# Fitting a nanobody to an HxlR family regulator

How does a binder grip a surface that mixes greasy side chains, polar groups and bare backbone? This site on a bacterial transcriptional regulator of the HxlR family sets leucine, isoleucine and methionine beside glutamines, acidic residues and a pair of glycines. A nanobody has to cover the nonpolar parts while leaving the polar ones either a partner or access to water.

The target sequence is: MASPPPCPPSCPVATAARIVEGKWTTLIVRELLGGCKRFSELQRSLPGISAKVLTERLKLLEEYHLLSKRTYACIPPKTEYSLTALGMDLQQVIQAMASFGTAMQQAAAGQRDQA

The starting nanobody is: EVQLVESGGGLVQPGGSLRLSCAASGFTFDDLAMSWVRQAPGKGLEWVATINKDGDRTDYVDSVKGRFTISRDNAKKSLYLQMNSLRAEDTAVYYCARGVIVEDSPRYRGQGTLVTVSS

In silico complex, binder last:
């Protein structure tokens, strides 16, 4: 009956889990990995997300310092959402999630093909 | 681990050209926007150019527009900066970086390659 001690609130796994636990959070980050986007571009790239949910998730990501609103040098100047350097660290998490998801999908397909 | 290795810097006369390269490993290069940033002696980091993951959008700081071209080869996991009509003010260490934001964090950029533009 021995088990490892519970993960405390400051546990790194718990910290990461709070960030990625929303339905949309990892998908938003995935879109921003490829470049900065305006709100409307994000909403279009995430079919089914409401403006309210997207606003809430972007605010959360800003609060964690994982993205910022930026005006950057271009013509004309524009305000877009971009990942911070810390936000870019989520690429490794998203890559791991995609690898596991693929393995799960293949396992399900293999069960049907077993006949 | 993430690695970015810049090359192609050197000494060049005003009006000359150089092509910088950046070899990337340890991450899925095809999914990320990439940038070039530079640091002139005694100055902070300056964003130079950004390219989206597919190469279909590029942005440049005004001082290099028309002279520099950012490009990428996703099959080779490589980022490039073609620099033409070089000027003395382009003298800097040039860094390859993940993403679009200029931050003073070595984890997100390479060691850099020195470009010196001098007579």
């Amino acid at each position: 009956m021995a088990s490892p001690p519970p993960c405390p609130p400051s546990c790194p796994v718990a910290t990461a889990a709070r960030i990625v636990e929303g339905k949309w959070t990892t998908l938003i980050v995935r879109e921003l990995l490829g470049g900065c986007k305006r709100f409307s571009e994000l909403q279009r790239s995430l079919p089914g997300i409401s403006a309210k949910v997207l606003t809430e998730r972007l605010k959360l990501l800003e609060e964690y310092h994982l993205l910022s609103k930026r005006t950057y040098a271009c013509i004309p100047p524009k305000t877009e959402y971009s990942l911070t350097a810390l936000g870019m660290d989520l690429q490794q998490v998203i890559q791991a999630m995609a690898s596991f998801g693929t393995a799960m999908q293949q396992a399900a397909a293999g069960q049907r093909d077993q006949a | 681990e993430v690695q970015l290795v810049e090359s192609g810097g050197g000494l060049v006369q005003p009006g000359g050209s150089l092509r910088l390269s950046c070899a990337a490993s340890g991450f899925t290069f095809d999914d990320l926007a990439m940038s070039w940033v530079r640091q002139a002696p005694g100055k902070g980091l300056e964003w130079v150019a950004t390219i989206n993951k597919d190469g279909d959008r590029t942005d440049y700081v005004d001082s290099v527009k028309g002279r520099f071209t950012i490009s990428r080869d996703n099959a080779k996991k490589s980022l490039y900066l073609q620099m033409n009509s070089l000027r003395a003010e382009d003298t800097a260490v040039y860094y390859c970086a993940r993403g679009v934001i200029v931050e003073d964090s070595p984890r997100y950029r390479g060691q850099g390659t020195l470009v010196t533009v001098s007579s």

All structures here are computed rather than measured, so every effect on binding is a prediction. Residues are numbered sequentially along each chain, not by an antibody scheme. Each mutant is made from the running best, initially the starting nanobody, and compared with it.

## The binding loops

Binder Ala33, in the CDR1 loop, makes a backbone-to-backbone hydrogen bond with target Leu33. What happens on changing alanine 33 to glycine?

The replacement is predicted to impair binding and is dropped. The mutant has no reliable modeled pose, so its contacts are unknown. Glycine has the same backbone groups, which suggests that alanine's methyl helps by filling space or restraining the loop.

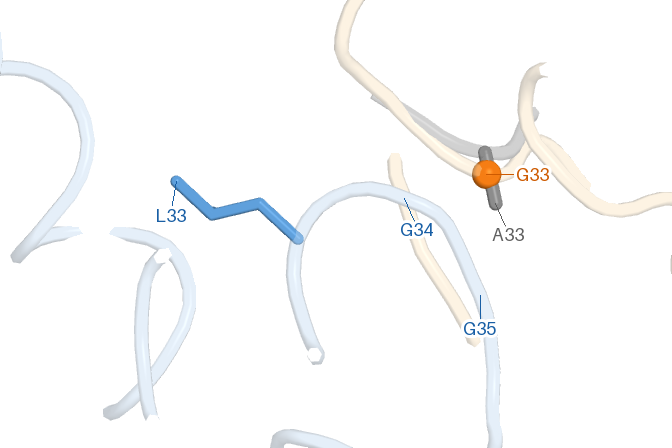
Alanine 33 to glycine is shown with target Leu33, Gly34 and Gly35, with the old side chain in gray, the new residue in orange and the target in blue. Dashes in these pictures mark polar contacts in a single prediction; the text follows the consensus of the predictions, so the two can differ.

Next door, binder Leu32 rests against target Leu33, Met88 and Gln91. How does the site respond to changing leucine 32 to tyrosine?

Predicted binding is sharply reduced, and leucine stays. The mutant cannot be placed with confidence, but a plausible reading is that a long, rigid ring with a polar tip does not fit where leucine does.

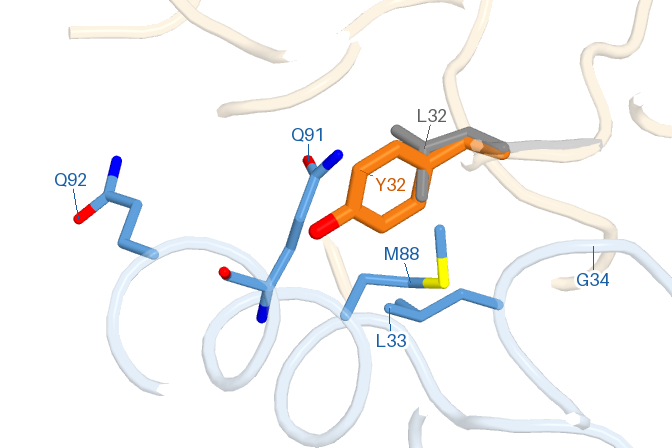
Leucine 32 to tyrosine is overlaid on the earlier pose, with target Leu33, Gly34, Met88, Gln91 and Gln92.

In CDR3, binder Glu103 lies against target Thr84 and Ala85 and hydrogen bonds to the Ala85 backbone. What follows from changing glutamate 103 to tryptophan?

This mutant is predicted to bind far worse and is set aside, with no dependable pose. Target Ala85 begins a helix, where free backbone NH groups suit a carboxylate. Tryptophan cannot accept such a bond, and its bulk may also interfere.

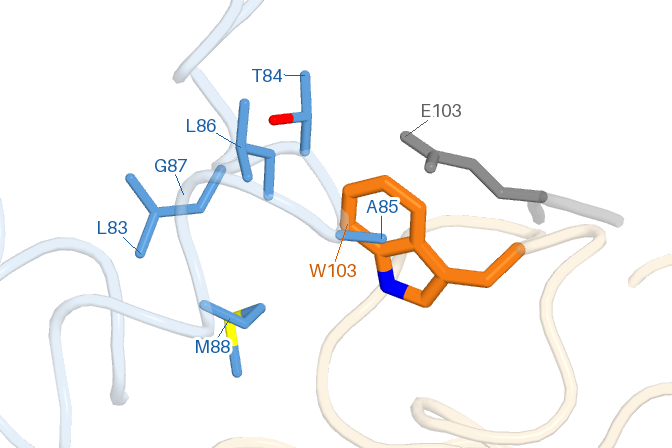
Glutamate 103 to tryptophan is overlaid on the earlier pose, with target Leu83 through Met88.

Binder Asp59, in CDR2, only grazes target Tyr72. Does changing aspartate 59 to proline matter?

It is expected to reduce affinity, so the starting nanobody remains the running best. The new pose is uncertain, and so faint an original contact explains little. Proline lacks a backbone NH and may distort the nanobody's own strand.

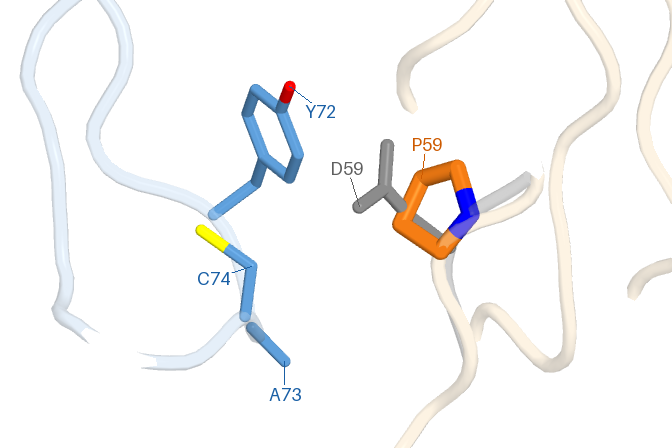
Aspartate 59 to proline is overlaid on the earlier pose, with target Tyr72, Ala73 and Cys74.

## Along the target helix at Gln91 and Gln95

Binder Asp31, in CDR1, meets the target through a backbone hydrogen bond with Gly34. What does changing aspartate 31 to tryptophan do?

The replacement is predicted to improve binding, and this mutant becomes the running best. Trp31 keeps the backbone bond and settles against target Ile94 and Gln95, while binder Arg57 loses a hydrogen bond to target Tyr72. Covering the helix surface with a broad ring probably outweighs that loss.

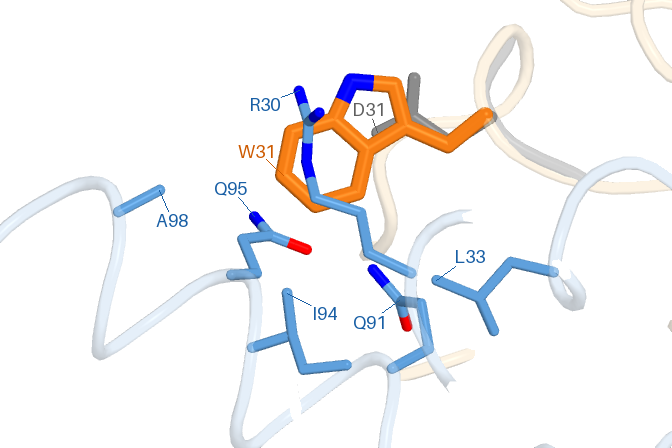
Aspartate 31 to tryptophan is shown with target Arg30, Leu33, Gln91, Ile94, Gln95 and Ala98.

Binder Thr28, in CDR1, hydrogen bonds to target Gln95, and Lys53, in CDR2, lies against target Gly34 and bonds with it backbone to backbone. What comes of changing threonine 28 to glutamine together with lysine 53 to serine?

Predicted binding is essentially unchanged, and neither replacement is kept. Gln28 only brushes target Gln91 and Gln95, Ser53 preserves the Gly34 contacts, and binder Arg98 gains a hydrogen bond to Gln91. Loss and gain may cancel, though the two replacements cannot be judged separately.

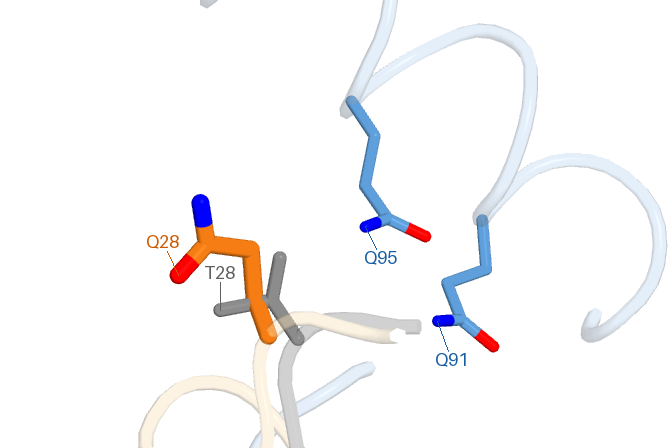
Threonine 28 to glutamine is shown with target Gln91 and Gln95.

Binder Trp31 now covers target Ile94 and Gln95 while its backbone bonds to Gly34. How does another aromatic residue compare, on changing tryptophan 31 to tyrosine?

The mutant underperforms in silico, so tryptophan stays. Tyr31 holds the backbone bond but loses the helix packing, although binder Thr28 gains a backbone hydrogen bond to target Gln91. The smaller ring apparently cannot cover the same patch.

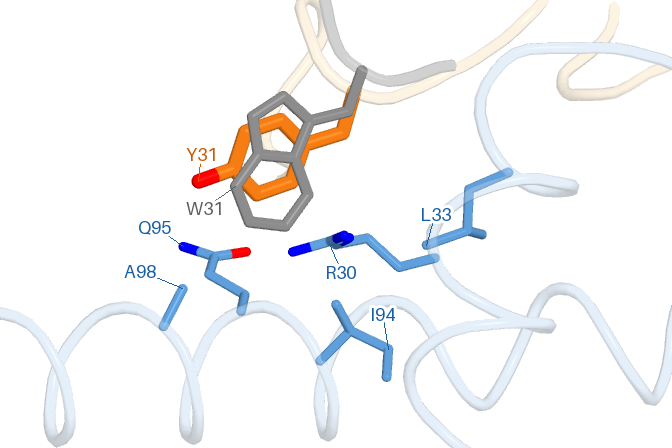
Tryptophan 31 to tyrosine is shown with target Arg30, Leu33, Ile94, Gln95 and Ala98.

## The CDR3 side

Binder Ser105 has no lasting contact with the target. Does changing serine 105 to asparagine make a difference?

It is expected to enhance affinity, and Asn105 joins Trp31 in the running best. Asparagine makes no lasting target contact either, so the contacts do not explain the gain.

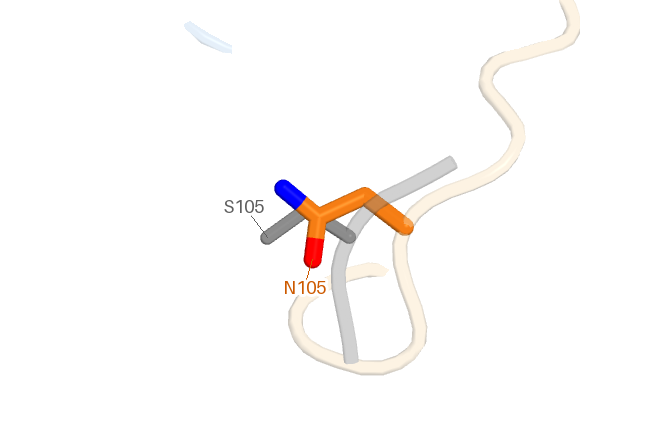
Serine 105 to asparagine is shown, with no target residue near enough to draw.

Binder Arg107 forms a salt bridge with target Asp89. What is the effect of changing arginine 107 to tryptophan?

Predicted binding is reduced, and the replacement is discarded. Trp107 finds no steady partner on the target. The likely cost is the lost charge pair, which a neutral ring cannot supply.

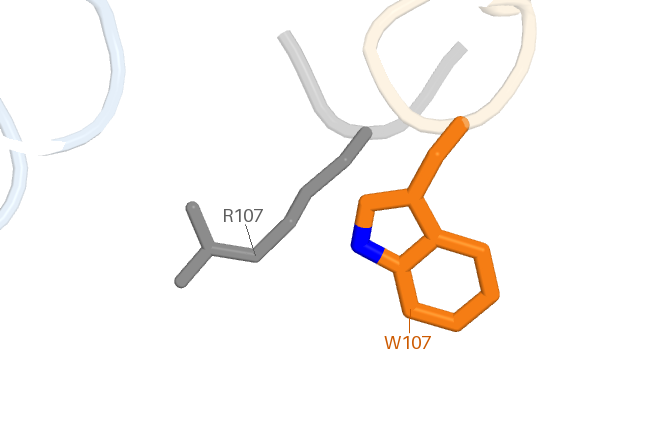
Arginine 107 to tryptophan is shown with the old binder overlaid on the new pose and no target residue near enough to draw.

Binder Val100 lightly touches target Gly35, Cys36 and Ser82. What happens on changing valine 100 to leucine, one carbon larger?

Predicted binding stays about level, and valine is retained. Leu100 reaches target Tyr72, binder Ile101 shifts from target Ser82 and Thr84 to Ala85 and Met88, and binder Tyr108 gains packing against target Asp89. Binder Glu103, however, loses its bond to the Ala85 backbone. The loop seems to trade one set of contacts for another of similar worth.

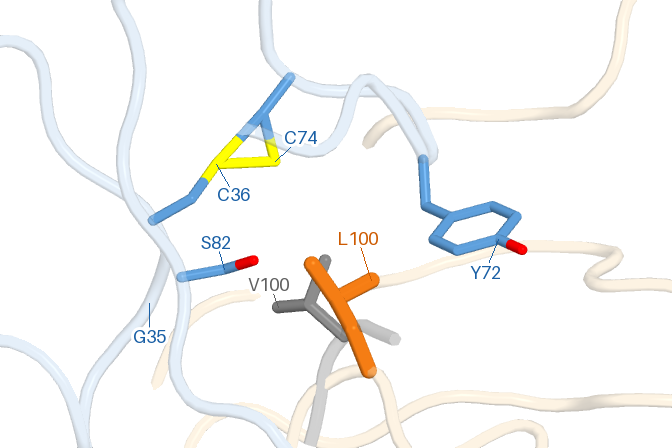
Valine 100 to leucine is shown with target Gly35, Cys36, Tyr72, Cys74 and Ser82.

## Around target Leu33 and Gly34

In the running best, binder Leu32 sits against target Met88 and Gln91. Does moving the side chain's branch, by changing leucine 32 to isoleucine, alter anything?

The mutant performs about equally in silico and is not carried forward. Ile32 touches target Leu33 as well as Met88 and Gln91, and binder Arg98 gains a hydrogen bond to the Met88 backbone. The position appears to accept either aliphatic shape, and added contacts need not mean better predicted binding.

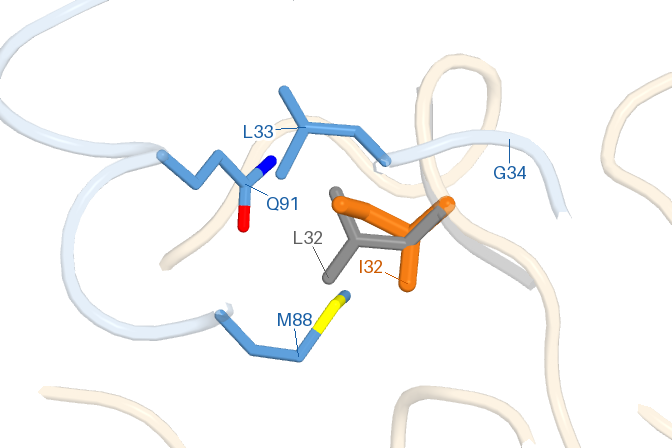
Leucine 32 to isoleucine is shown with target Leu33, Gly34, Met88 and Gln91.

Binder Asn52, in CDR2, skims target Gly34 and Gly35. What does a negative charge do here, on changing asparagine 52 to aspartate?

Expected affinity hardly moves, and asparagine stays. Asp52 makes only glancing contact with Gly34, so this side chain is probably too loosely engaged for its charge to count.

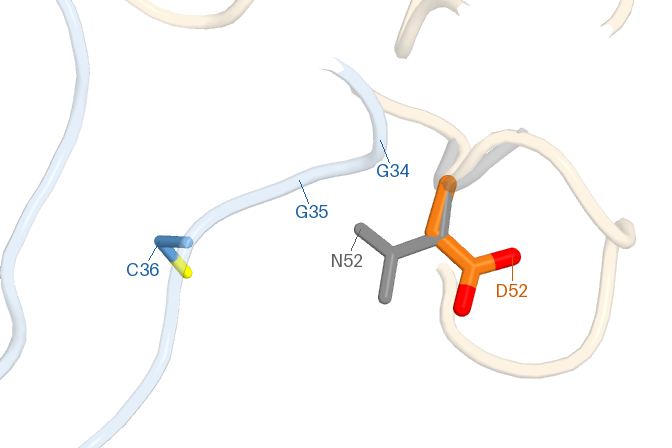
Asparagine 52 to aspartate is shown with target Gly34, Gly35 and Cys36.

Binder Lys53 leans on target Gly34, and their backbones share a hydrogen bond. How does changing lysine 53 to histidine turn out?

The mutant is predicted to bind about as well, leaving the running best as it is. His53 keeps those contacts and adds a hydrogen bond to the Gly34 backbone. Lysine, serine and histidine all preserve the backbone pairing, which suggests that it matters more than the side chain.

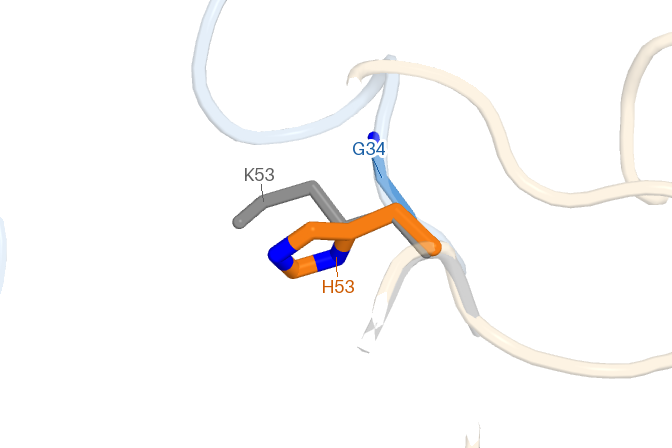
Lysine 53 to histidine is shown with target Gly34.

Binder Leu32 contacts target Met88 and Gln91, while binder Arg107 pairs with target Asp89. What results from changing leucine 32 to valine along with arginine 107 to lysine?

Predicted binding is improved, and both replacements enter the running best. Val32 keeps the packing and Lys107 keeps the salt bridge. Elsewhere, binder Thr28 gains a backbone hydrogen bond to target Gln91, and binder Arg98 bonds to the Met88 backbone. Smaller side chains of the same character may let the loops settle closer, but neither replacement can be credited alone.

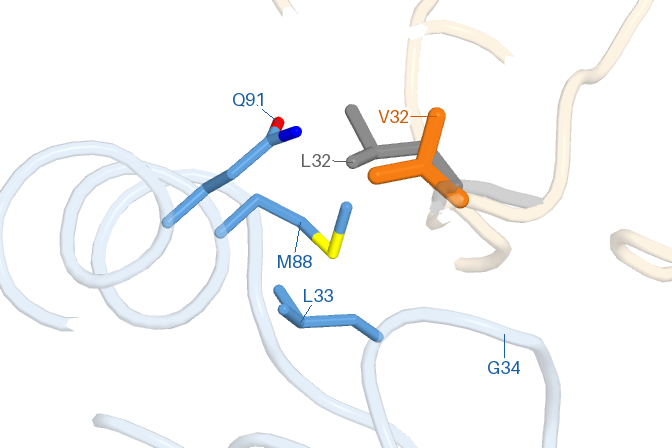
Leucine 32 to valine is shown with target Leu33, Gly34, Met88 and Gln91.

Binder Ala33 still pairs its backbone with that of target Leu33. What happens on changing alanine 33 to aspartate?

The replacement is predicted to impair binding severely and is rejected. No trustworthy pose emerges. Where two backbones approach so closely, a carboxylate probably lacks both room and water. Together with the glycine mutant, this points to a need for a small nonpolar side chain.

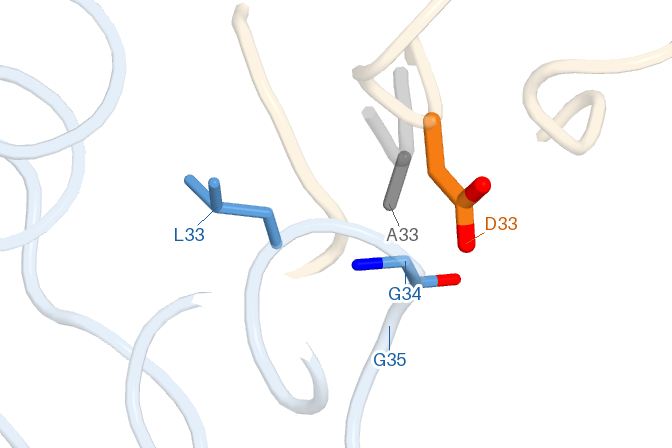
Alanine 33 to aspartate is shown with target Leu33, Gly34 and Gly35.

Binder Trp31 spans target Ile94 and Gln95, with its backbone bonded to Gly34. How does a flexible nonpolar chain compare, on changing tryptophan 31 to methionine?

This mutant is predicted to bind worse, and tryptophan is kept. Met31 retains the backbone bond and reaches Ile94, but no longer lies against Gln95. As with tyrosine, the likely shortfall is less coverage of the helix.

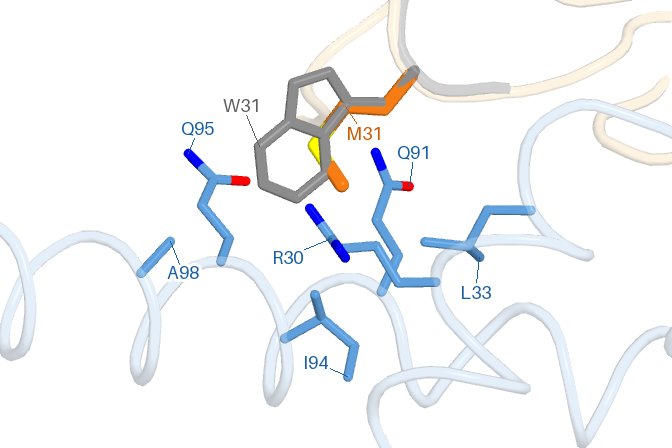
Tryptophan 31 to methionine is shown with target Arg30, Leu33, Gln91, Ile94, Gln95 and Ala98.

## The whole interface

The best design of the series is: EVQLVESGGGLVQPGGSLRLSCAASGFTFDWVAMSWVRQAPGKGLEWVATINKDGDRTDYVDSVKGRFTISRDNAKKSLYLQMNSLRAEDTAVYYCARGVIVEDNPKYRGQGTLVTVSS

It carries aspartate 31 to tryptophan, leucine 32 to valine, serine 105 to asparagine and arginine 107 to lysine. It is predicted to bind far better than the starting nanobody, with moderate confidence in the modeled interface.

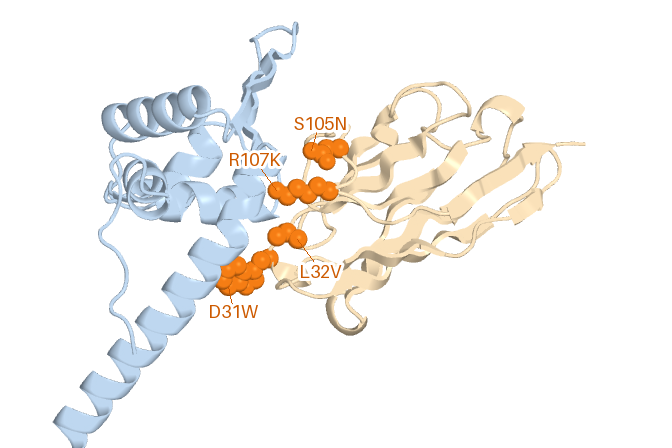
The final complex is shown with the target in pale blue, the binder in pale orange and the side chains that differ from the start as orange spheres.

The predictions favor a binder that pairs its backbone at positions 31, 33 and 53 with target Leu33 and Gly34, then covers the neighboring helix. In CDR1, that means tryptophan at 31 for target Ile94 and Gln95, a modest aliphatic residue at 32 for Met88 and Gln91, and alanine at 33. In CDR3, they favor a positive charge at 107 facing target Asp89, glutamate over tryptophan at 103 beside Ala85 and, for unclear reasons, asparagine over serine at 105. Binder Thr28 and Arg98 add polar contacts along the helix, and binder Arg57 pairs with target Glu80.

Binder positions 52, 53 and 100 tolerate the replacements tried. The predictions argue against bulky rings at 32, 103 and 107, glycine or aspartate at 33, proline at 59, and smaller substitutes for tryptophan at 31.